# Tuning a nanobody against a Massilia LprI family protein

A phenylalanine on a helix near the target's C-terminus marked one side of this binding site, alongside a run of small helical residues and a patch of glutamine, cysteine and leucine. The target was a lysozyme inhibitor LprI family protein from Massilia, possibly just one domain of it.

Target sequence: MAVDRLQAVAAIEQCNQFSQFYIRECLKKLATGSAAVLKQAEARAAATIAGWDESPTYIKEAGLKLRAANASFVRDRQVQCAFASALTGGGAGNSHEIKRLACVADMNARRTFQLDRDTGKLVPE

Starting nanobody: QVQLQESGGGLVQAGGSLRLSCAASGNTFSIINMGWYRQAPGKEREFVASIVLGVVTFYADSVKGRFTISRDNAKNTVYLQMNSLKPEDTAVYYCAVSFGLVLRRGSSVDYWGQGTQVTVSS

A model of the two together, with the target as the first chain:
Amino acid sequence: MAVDRLQAVAAIEQCNQFSQFYIRECLKKLATGSAAVLKQAEARAAATIAGWDESPTYIKEAGLKLRAANASFVRDRQVQCAFASALTGGGAGNSHEIKRLACVADMNARRTFQLDRDTGKLVPE
Amino acid sequence: QVQLQESGGGLVQAGGSLRLSCAASGNTFSIINMGWYRQAPGKEREFVASIVLGVVTFYADSVKGRFTISRDNAKNTVYLQMNSLKPEDTAVYYCAVSFGLVLRRGSSVDYWGQGTQVTVSS
Repeated sequence: MAVDRLQAVAAIEQCNQFSQFYIRECLKKLATGSAAVLKQAEARAAATIAGWDESPTYIKEAGLKLRAANASFVRDRQVQCAFASALTGGGAGNSHEIKRLACVADMNARRTFQLDRDTGKLVPE
Repeated sequence: QVQLQESGGGLVQAGGSLRLSCAASGNTFSIINMGWYRQAPGKEREFVASIVLGVVTFYADSVKGRFTISRDNAKNTVYLQMNSLKPEDTAVYYCAVSFGLVLRRGSSVDYWGQGTQVTVSS
């Protein structure tokens, strides 16, 4: 249930309107907007770690791991969304891009929530 | 934890206008999707409108062209401007927020407001 709400289907469901042309344009906006929001969340996570009530050694390690995790996420998103797009097979030309954009938007939204939730547990100095 | 404070409901004549507001407070950074549902007596709660990422708006077919949703991101406040109101718009209107991209299905809502009554007299 929760996984289904956070998958590529969620963005398509939200953008579901009367025409396929509208769906693609809606998904472009969601993909672009969600990337911007994710960038802000990455910055918040880094700032929260920097202000964490912890020793400098552990703060530094957490920051390094965050940068590595952010880089890994970019690679995973590319691979996962290429896979999601491939599953539309020989469908109409727009179906591949619609699926890819939905995947990108859903993954960005899910990562944003994860970063804020995980770093929100840290006690500030 | 997110708290939602709704305002702006009331009684209005058909053809009139109302503006609903919903301010979110608490842990609001991850609120991606804000919007409105409504529930008329004897009916299931239904989607009205949402604004995703502060920029992409969605409307139920029954309100398109008459209702406008907007969001003030600095205040984490969503507004619903309701014009050309009809008796069929009479309902309790609920603010809804989600940390995900979907608000069109009630099960996707992470937090609900308490509701504000809108009554449209004929």

Nothing was measured: the structures were predicted, and each effect came from comparing how the modelled interfaces scored. Residues are numbered sequentially along each chain, not by an antibody scheme. Each design was made from, and compared with, the best one so far, called the template.

## 1. F29L

With F29L in CDR1, the modelled interaction got stronger. Leucine packed against the target's Arg44 just as phenylalanine had, so an aromatic ring appeared unnecessary there. Elsewhere, the binder's Arg105 gained a salt bridge to target Asp4, Asp110 bonded to the backbone of target Ala2, and contacts with target Gln14 were reshuffled. The benefit may therefore have been indirect. This design became the template.

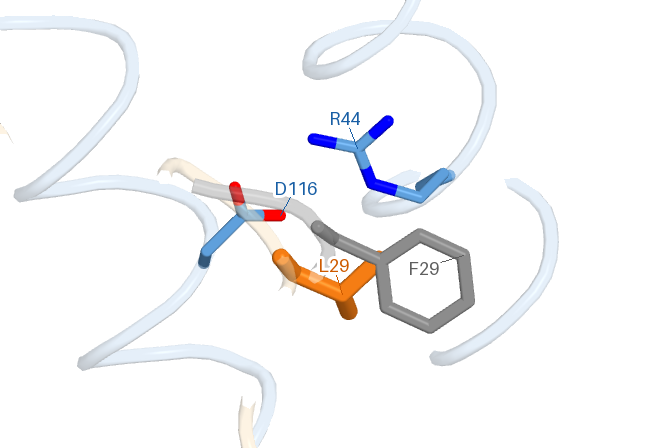
F29L near Arg44 and Asp116, with the old side chain in gray, the new one in orange and target residues in blue. Here and below, any dashes link polar atoms that lie close in one sampled model; the text counts only contacts that most of the models share.

## 2. S30W and D110N

Combining S30W in CDR1 with D110N in CDR3 made the modelled interface deteriorate sharply. Ser30 had touched target Phe113 and hydrogen-bonded to Asp116. Tryptophan lay against Phe113 and Arg117 but gave up that bond, while Asn110 lost the hold on target Ala2. This design alone could not apportion the blame.

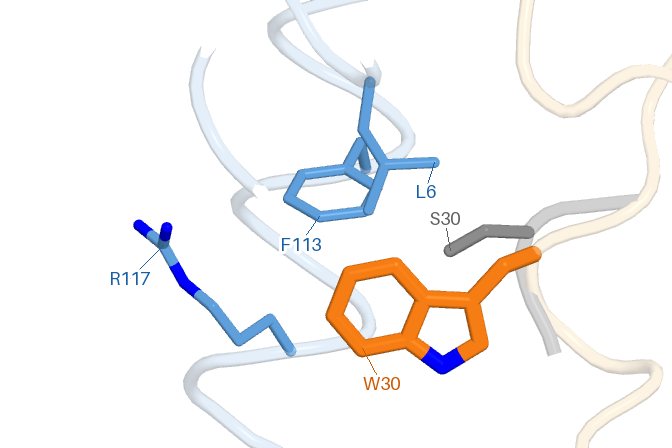
S30W with target Leu6, Phe113 and Arg117, the old binder laid onto the new pose.

## 3. F58H and R105N

The pair F58H (CDR2) and R105N (CDR3) was far inferior by the score, and the model could not place the nanobody reliably. In the template, Phe58 covered target Gln14, Cys15 and Cys26, and Arg105 paired with Asp4 and Glu13. A hydrophobic ring became more polar and a positive charge disappeared, either of which could have mattered.

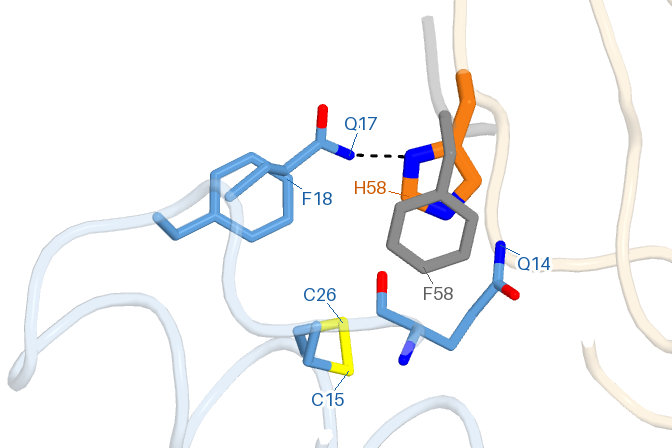
F58H with target Gln14, Cys15, Gln17, Phe18 and Cys26.

## 4. V102I

V102I in CDR3 was predicted to diminish binding. Isoleucine kept valine's contacts with target Ala10 and Ala11 and also reached Gln14, but the binder lost packing on Phe113 and Asp106, along with the Asp4 salt bridge. Alanines let a partner sit close to a helix, so one extra carbon may have nudged the loop out of position.

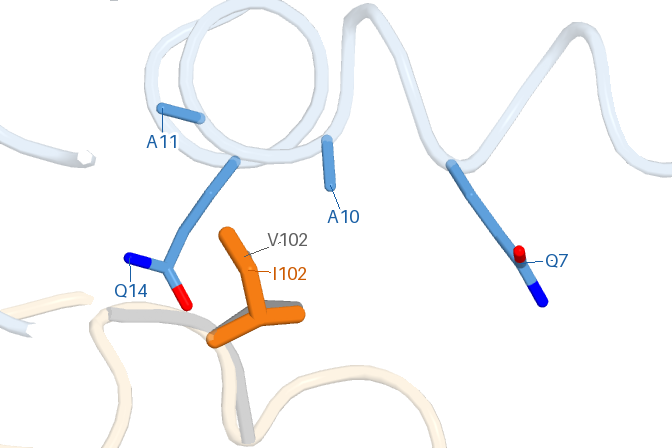
V102I beside target Gln7, Ala10, Ala11 and Gln14.

## 5. S30W

On its own, S30W was predicted to bind much worse, with no trustworthy docking arrangement. The tryptophan was thus enough to do severe damage without D110N. A small hydroxyl-bearing side chain had fitted beside target Phe113 and Asp116, and an indole was probably too bulky for that space.

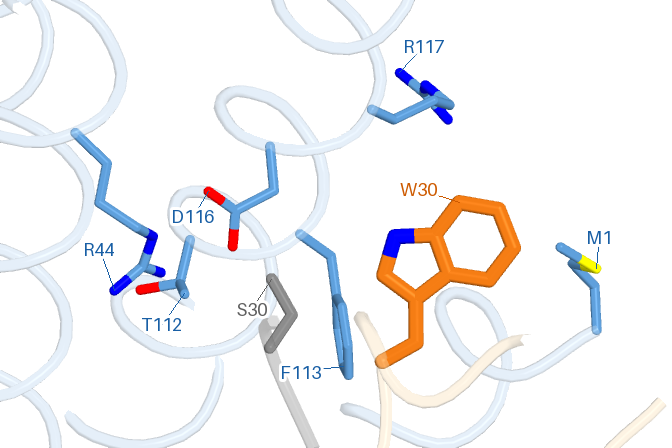
S30W with target Arg44, Thr112, Phe113, Asp116 and Arg117.

## 6. D110S

D110S left the modelled interaction essentially unchanged. Serine made no lasting target contact, so the hydrogen bond to the backbone of Ala2 vanished, as did the salt bridge from binder Arg105 to target Asp4. These links to the target's N-terminus apparently contributed little. The template kept Asp110.

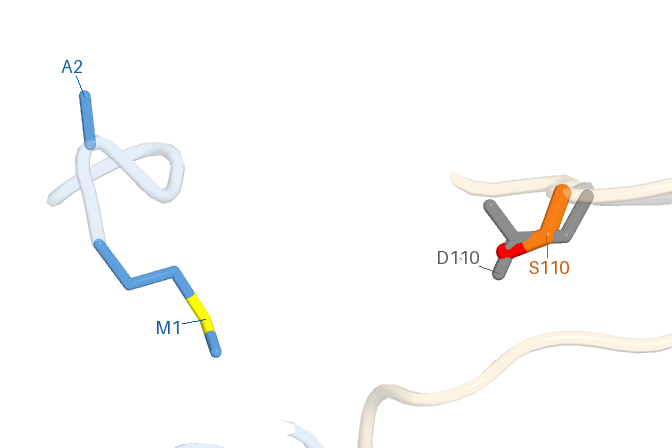
D110S near target Met1 and Ala2.

## 7. F58Q

The modelled interaction got weaker with F58Q. Glutamine left the ring's site on target Gln14, Cys15 and Cys26, instead touching Gln17 and hydrogen-bonding to the backbone of Glu13. The new bond did not appear to repay the lost packing. A broad nonpolar face seemed to suit the cysteines better, which would also fit the design containing histidine here.

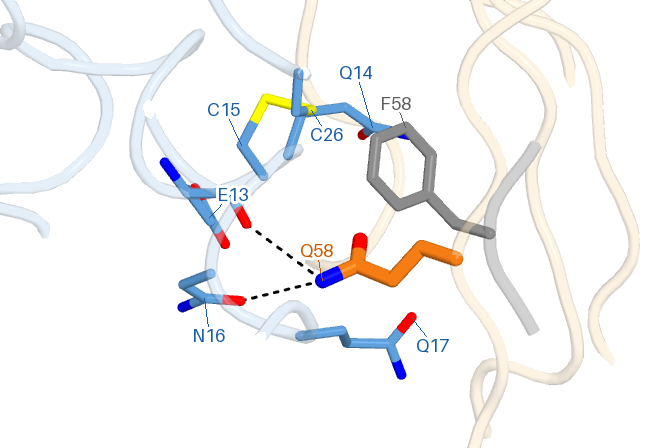
F58Q with target Glu13, Gln14, Cys15, Gln17 and Cys26.

## 8. Y59F

Y59F in CDR2 scored about level with the template. Tyrosine had only grazed target Gln17, and phenylalanine made no consistent contact, so the hydroxyl seemed to do little at the interface. A few CDR3 contacts dropped away at no evident cost. Tyr59 stayed.

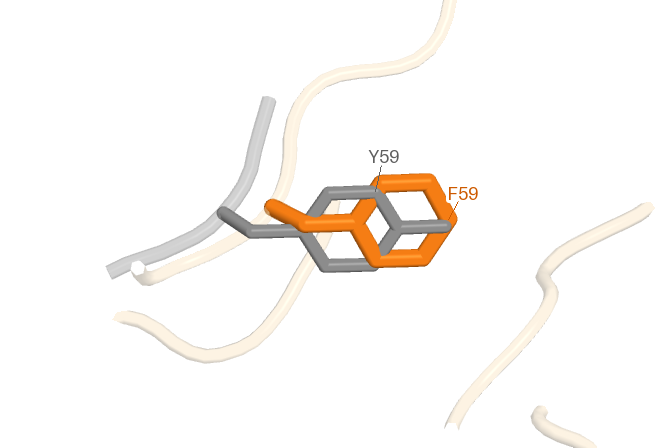
Y59F, with no target residue close enough to be drawn.

## 9. R105K

Predicted binding hardly moved with R105K. Lysine preserved the salt bridge to target Glu13 but not the one to Asp4, again suggesting that the latter was dispensable. Because both side chains are positive, this did not test whether the charge itself was needed. Arginine was retained.

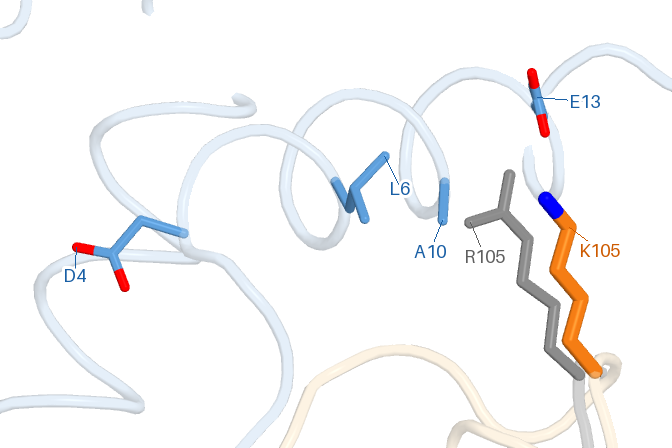
R105K with target Asp4, Leu6, Ala10 and Glu13.

## 10. L53A

L53A in CDR2 was predicted to boost binding. Leucine had spread over target Leu30, Gly33, Ser34 and Val37, whereas alanine touched only Gly33. Meanwhile, CDR1 gained contacts: Leu29 made a backbone hydrogen bond with target Arg44, Ser30 packed on Asp116, and Ile32 reached Ser34.

Glycine leaves a flat spot on a helix, and trimming the side chain opposite it plausibly let the nanobody settle closer. This design took over as the template.

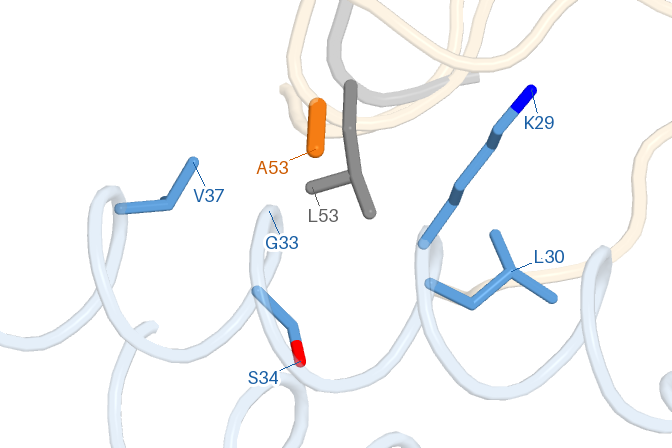
L53A facing target Leu30, Gly33, Ser34 and Val37.

## 11. I32V and F99L

Together, I32V in CDR1 and F99L in CDR3 were predicted to bind far worse. Ile32 had spanned target Ser34, Val37 and Ala109, but valine held none of them steadily. Leu99 still met Phe113 while losing Met1. The shortened residue 32 was a reasonable suspect, although neither mutation was tried separately.

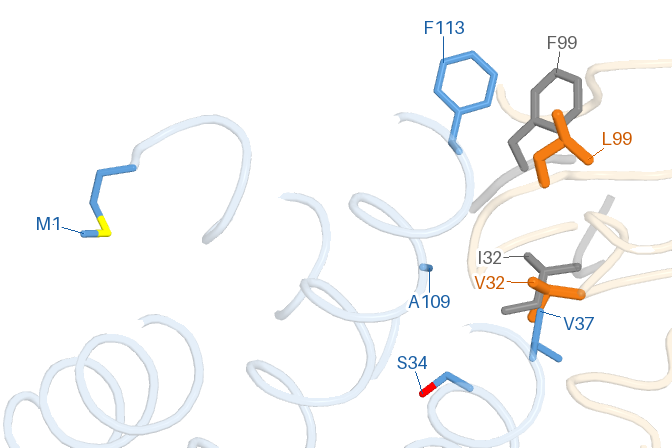
I32V and F99L with target Met1, Ser34, Val37, Ala109 and Phe113.

## 12. V52I

The modelled interface deteriorated badly with V52I in CDR2. Both side chains packed on target Leu30, so the added carbon found no new partner. The binder gained a backbone hydrogen bond to Gln14 but lost packing on Val37, Met1 and Ala11. Crowding may have shifted the loops, though the contacts did not explain so large a drop.

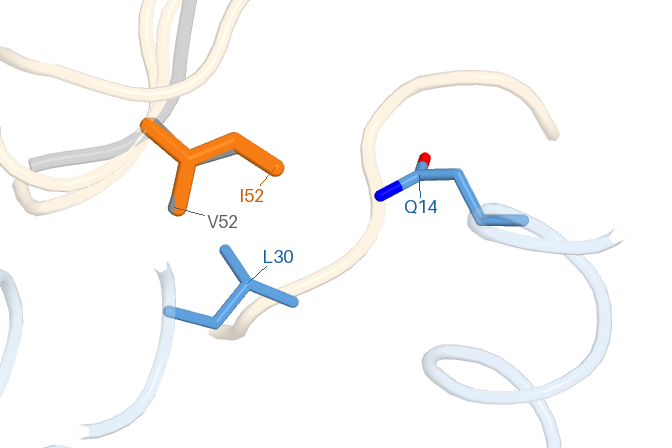
V52I beside target Gln14 and Leu30.

## 13. A53G

A53G made the modelled interaction much weaker. Alanine's methyl group had rested on target Gly33, while glycine merely brushed Gly33 and Val37. New backbone hydrogen bonds to target Asp116 and Gln7 did not compensate. With leucine also inferior to alanine, a single methyl seemed to fill the gap best, and glycine may additionally have loosened the loop.

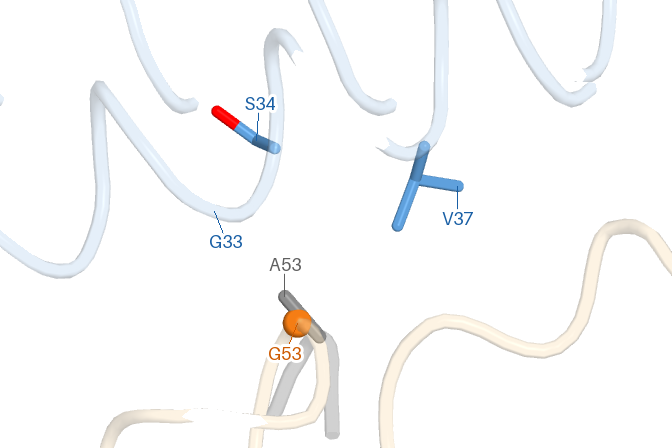
A53G opposite target Gly33, Ser34 and Val37.

## 14. V102F and R105P

V102F with R105P was greatly inferior by the score, and no dependable pose emerged. A large ring replaced the valine on target Ala10 and Ala11, where even isoleucine had been unfavorable. Proline removed the charge that paired with target Glu13 and would also restrict the CDR3 backbone. Their effects could not be separated.

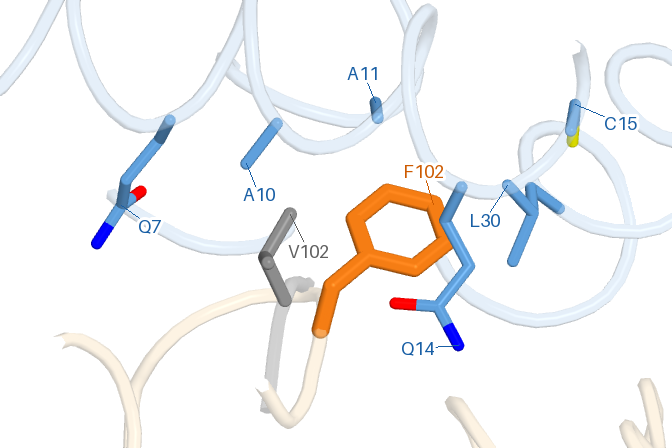
V102F with target Gln7, Ala10, Ala11, Gln14, Cys15 and Leu30.

## 15. F99Y and V109L

With F99Y and V109L, both in CDR3, the modelled interface improved. Tyr99 kept the contact with target Phe113 and released Met1. Val109 had made no regular target contact, but the longer leucine reached Phe113, giving that ring a second hydrophobic partner from this loop.

In CDR2, Phe58 extended onto target Ser19 and Leu30, and Tyr59 formed a backbone-to-backbone hydrogen bond with Phe18. The Glu13 salt bridge was among the contacts lost. Both mutations were kept, though neither could be credited individually.

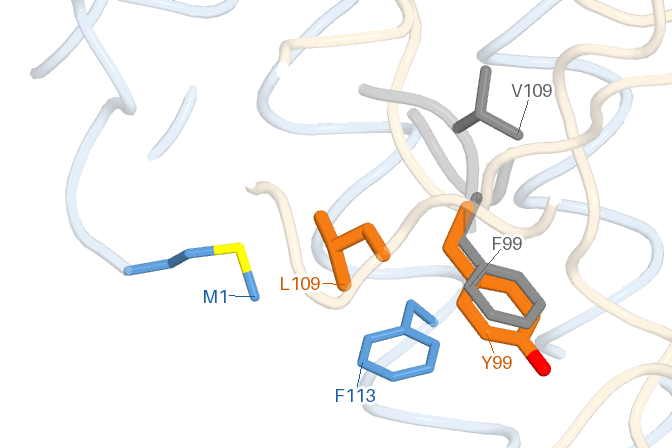
F99Y and V109L with target Met1 and Phe113.

## What this target wants from a binder

The best design carried F29L, L53A, F99Y and V109L. It had a confidently modelled interface and was predicted to bind far better than the starting nanobody.

Final nanobody: QVQLQESGGGLVQAGGSLRLSCAASGNTLSIINMGWYRQAPGKEREFVASIVAGVVTFYADSVKGRFTISRDNAKNTVYLQMNSLKPEDTAVYYCAVSYGLVLRRGSSLDYWGQGTQVTVSS

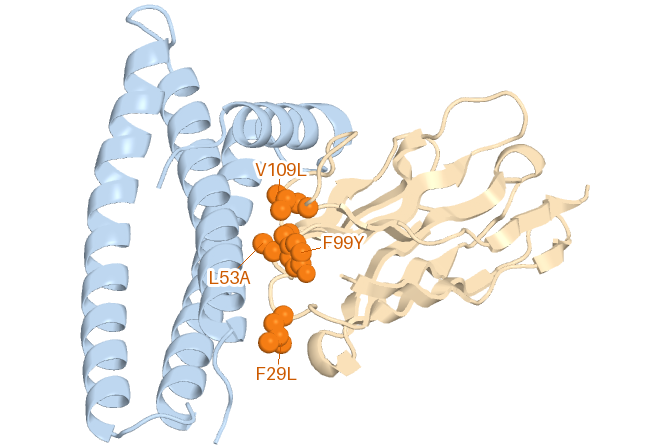
The whole final complex, with the target in pale blue, the binder in pale orange and side chains that differ from the start as orange spheres.

The predictions favored closely fitted, mostly hydrophobic packing. Binder position 58 preferred phenylalanine, which finally covered target Gln14, Cys15, Phe18, Ser19, Cys26 and Leu30. Target Phe113 was best served by the combination of Tyr99 and Leu109. Leucine suited position 29 against target Arg44, and Ile32, lying on target Ser34 and Ala109, looked worth preserving.

Where the binder met the helices closely, the model preferred compact side chains: alanine at 53 against target Gly33, valine at 52 against Leu30, valine at 102 against Ala10 and Ala11, and serine at 30 beside Asp116.

The predictions argued against enlarging those four residues, shrinking 53 to glycine, or making 58 polar. Links to the target's N-terminus and the hydroxyl of binder Tyr59 seemed optional, and the best modelled interface had no salt bridge at all.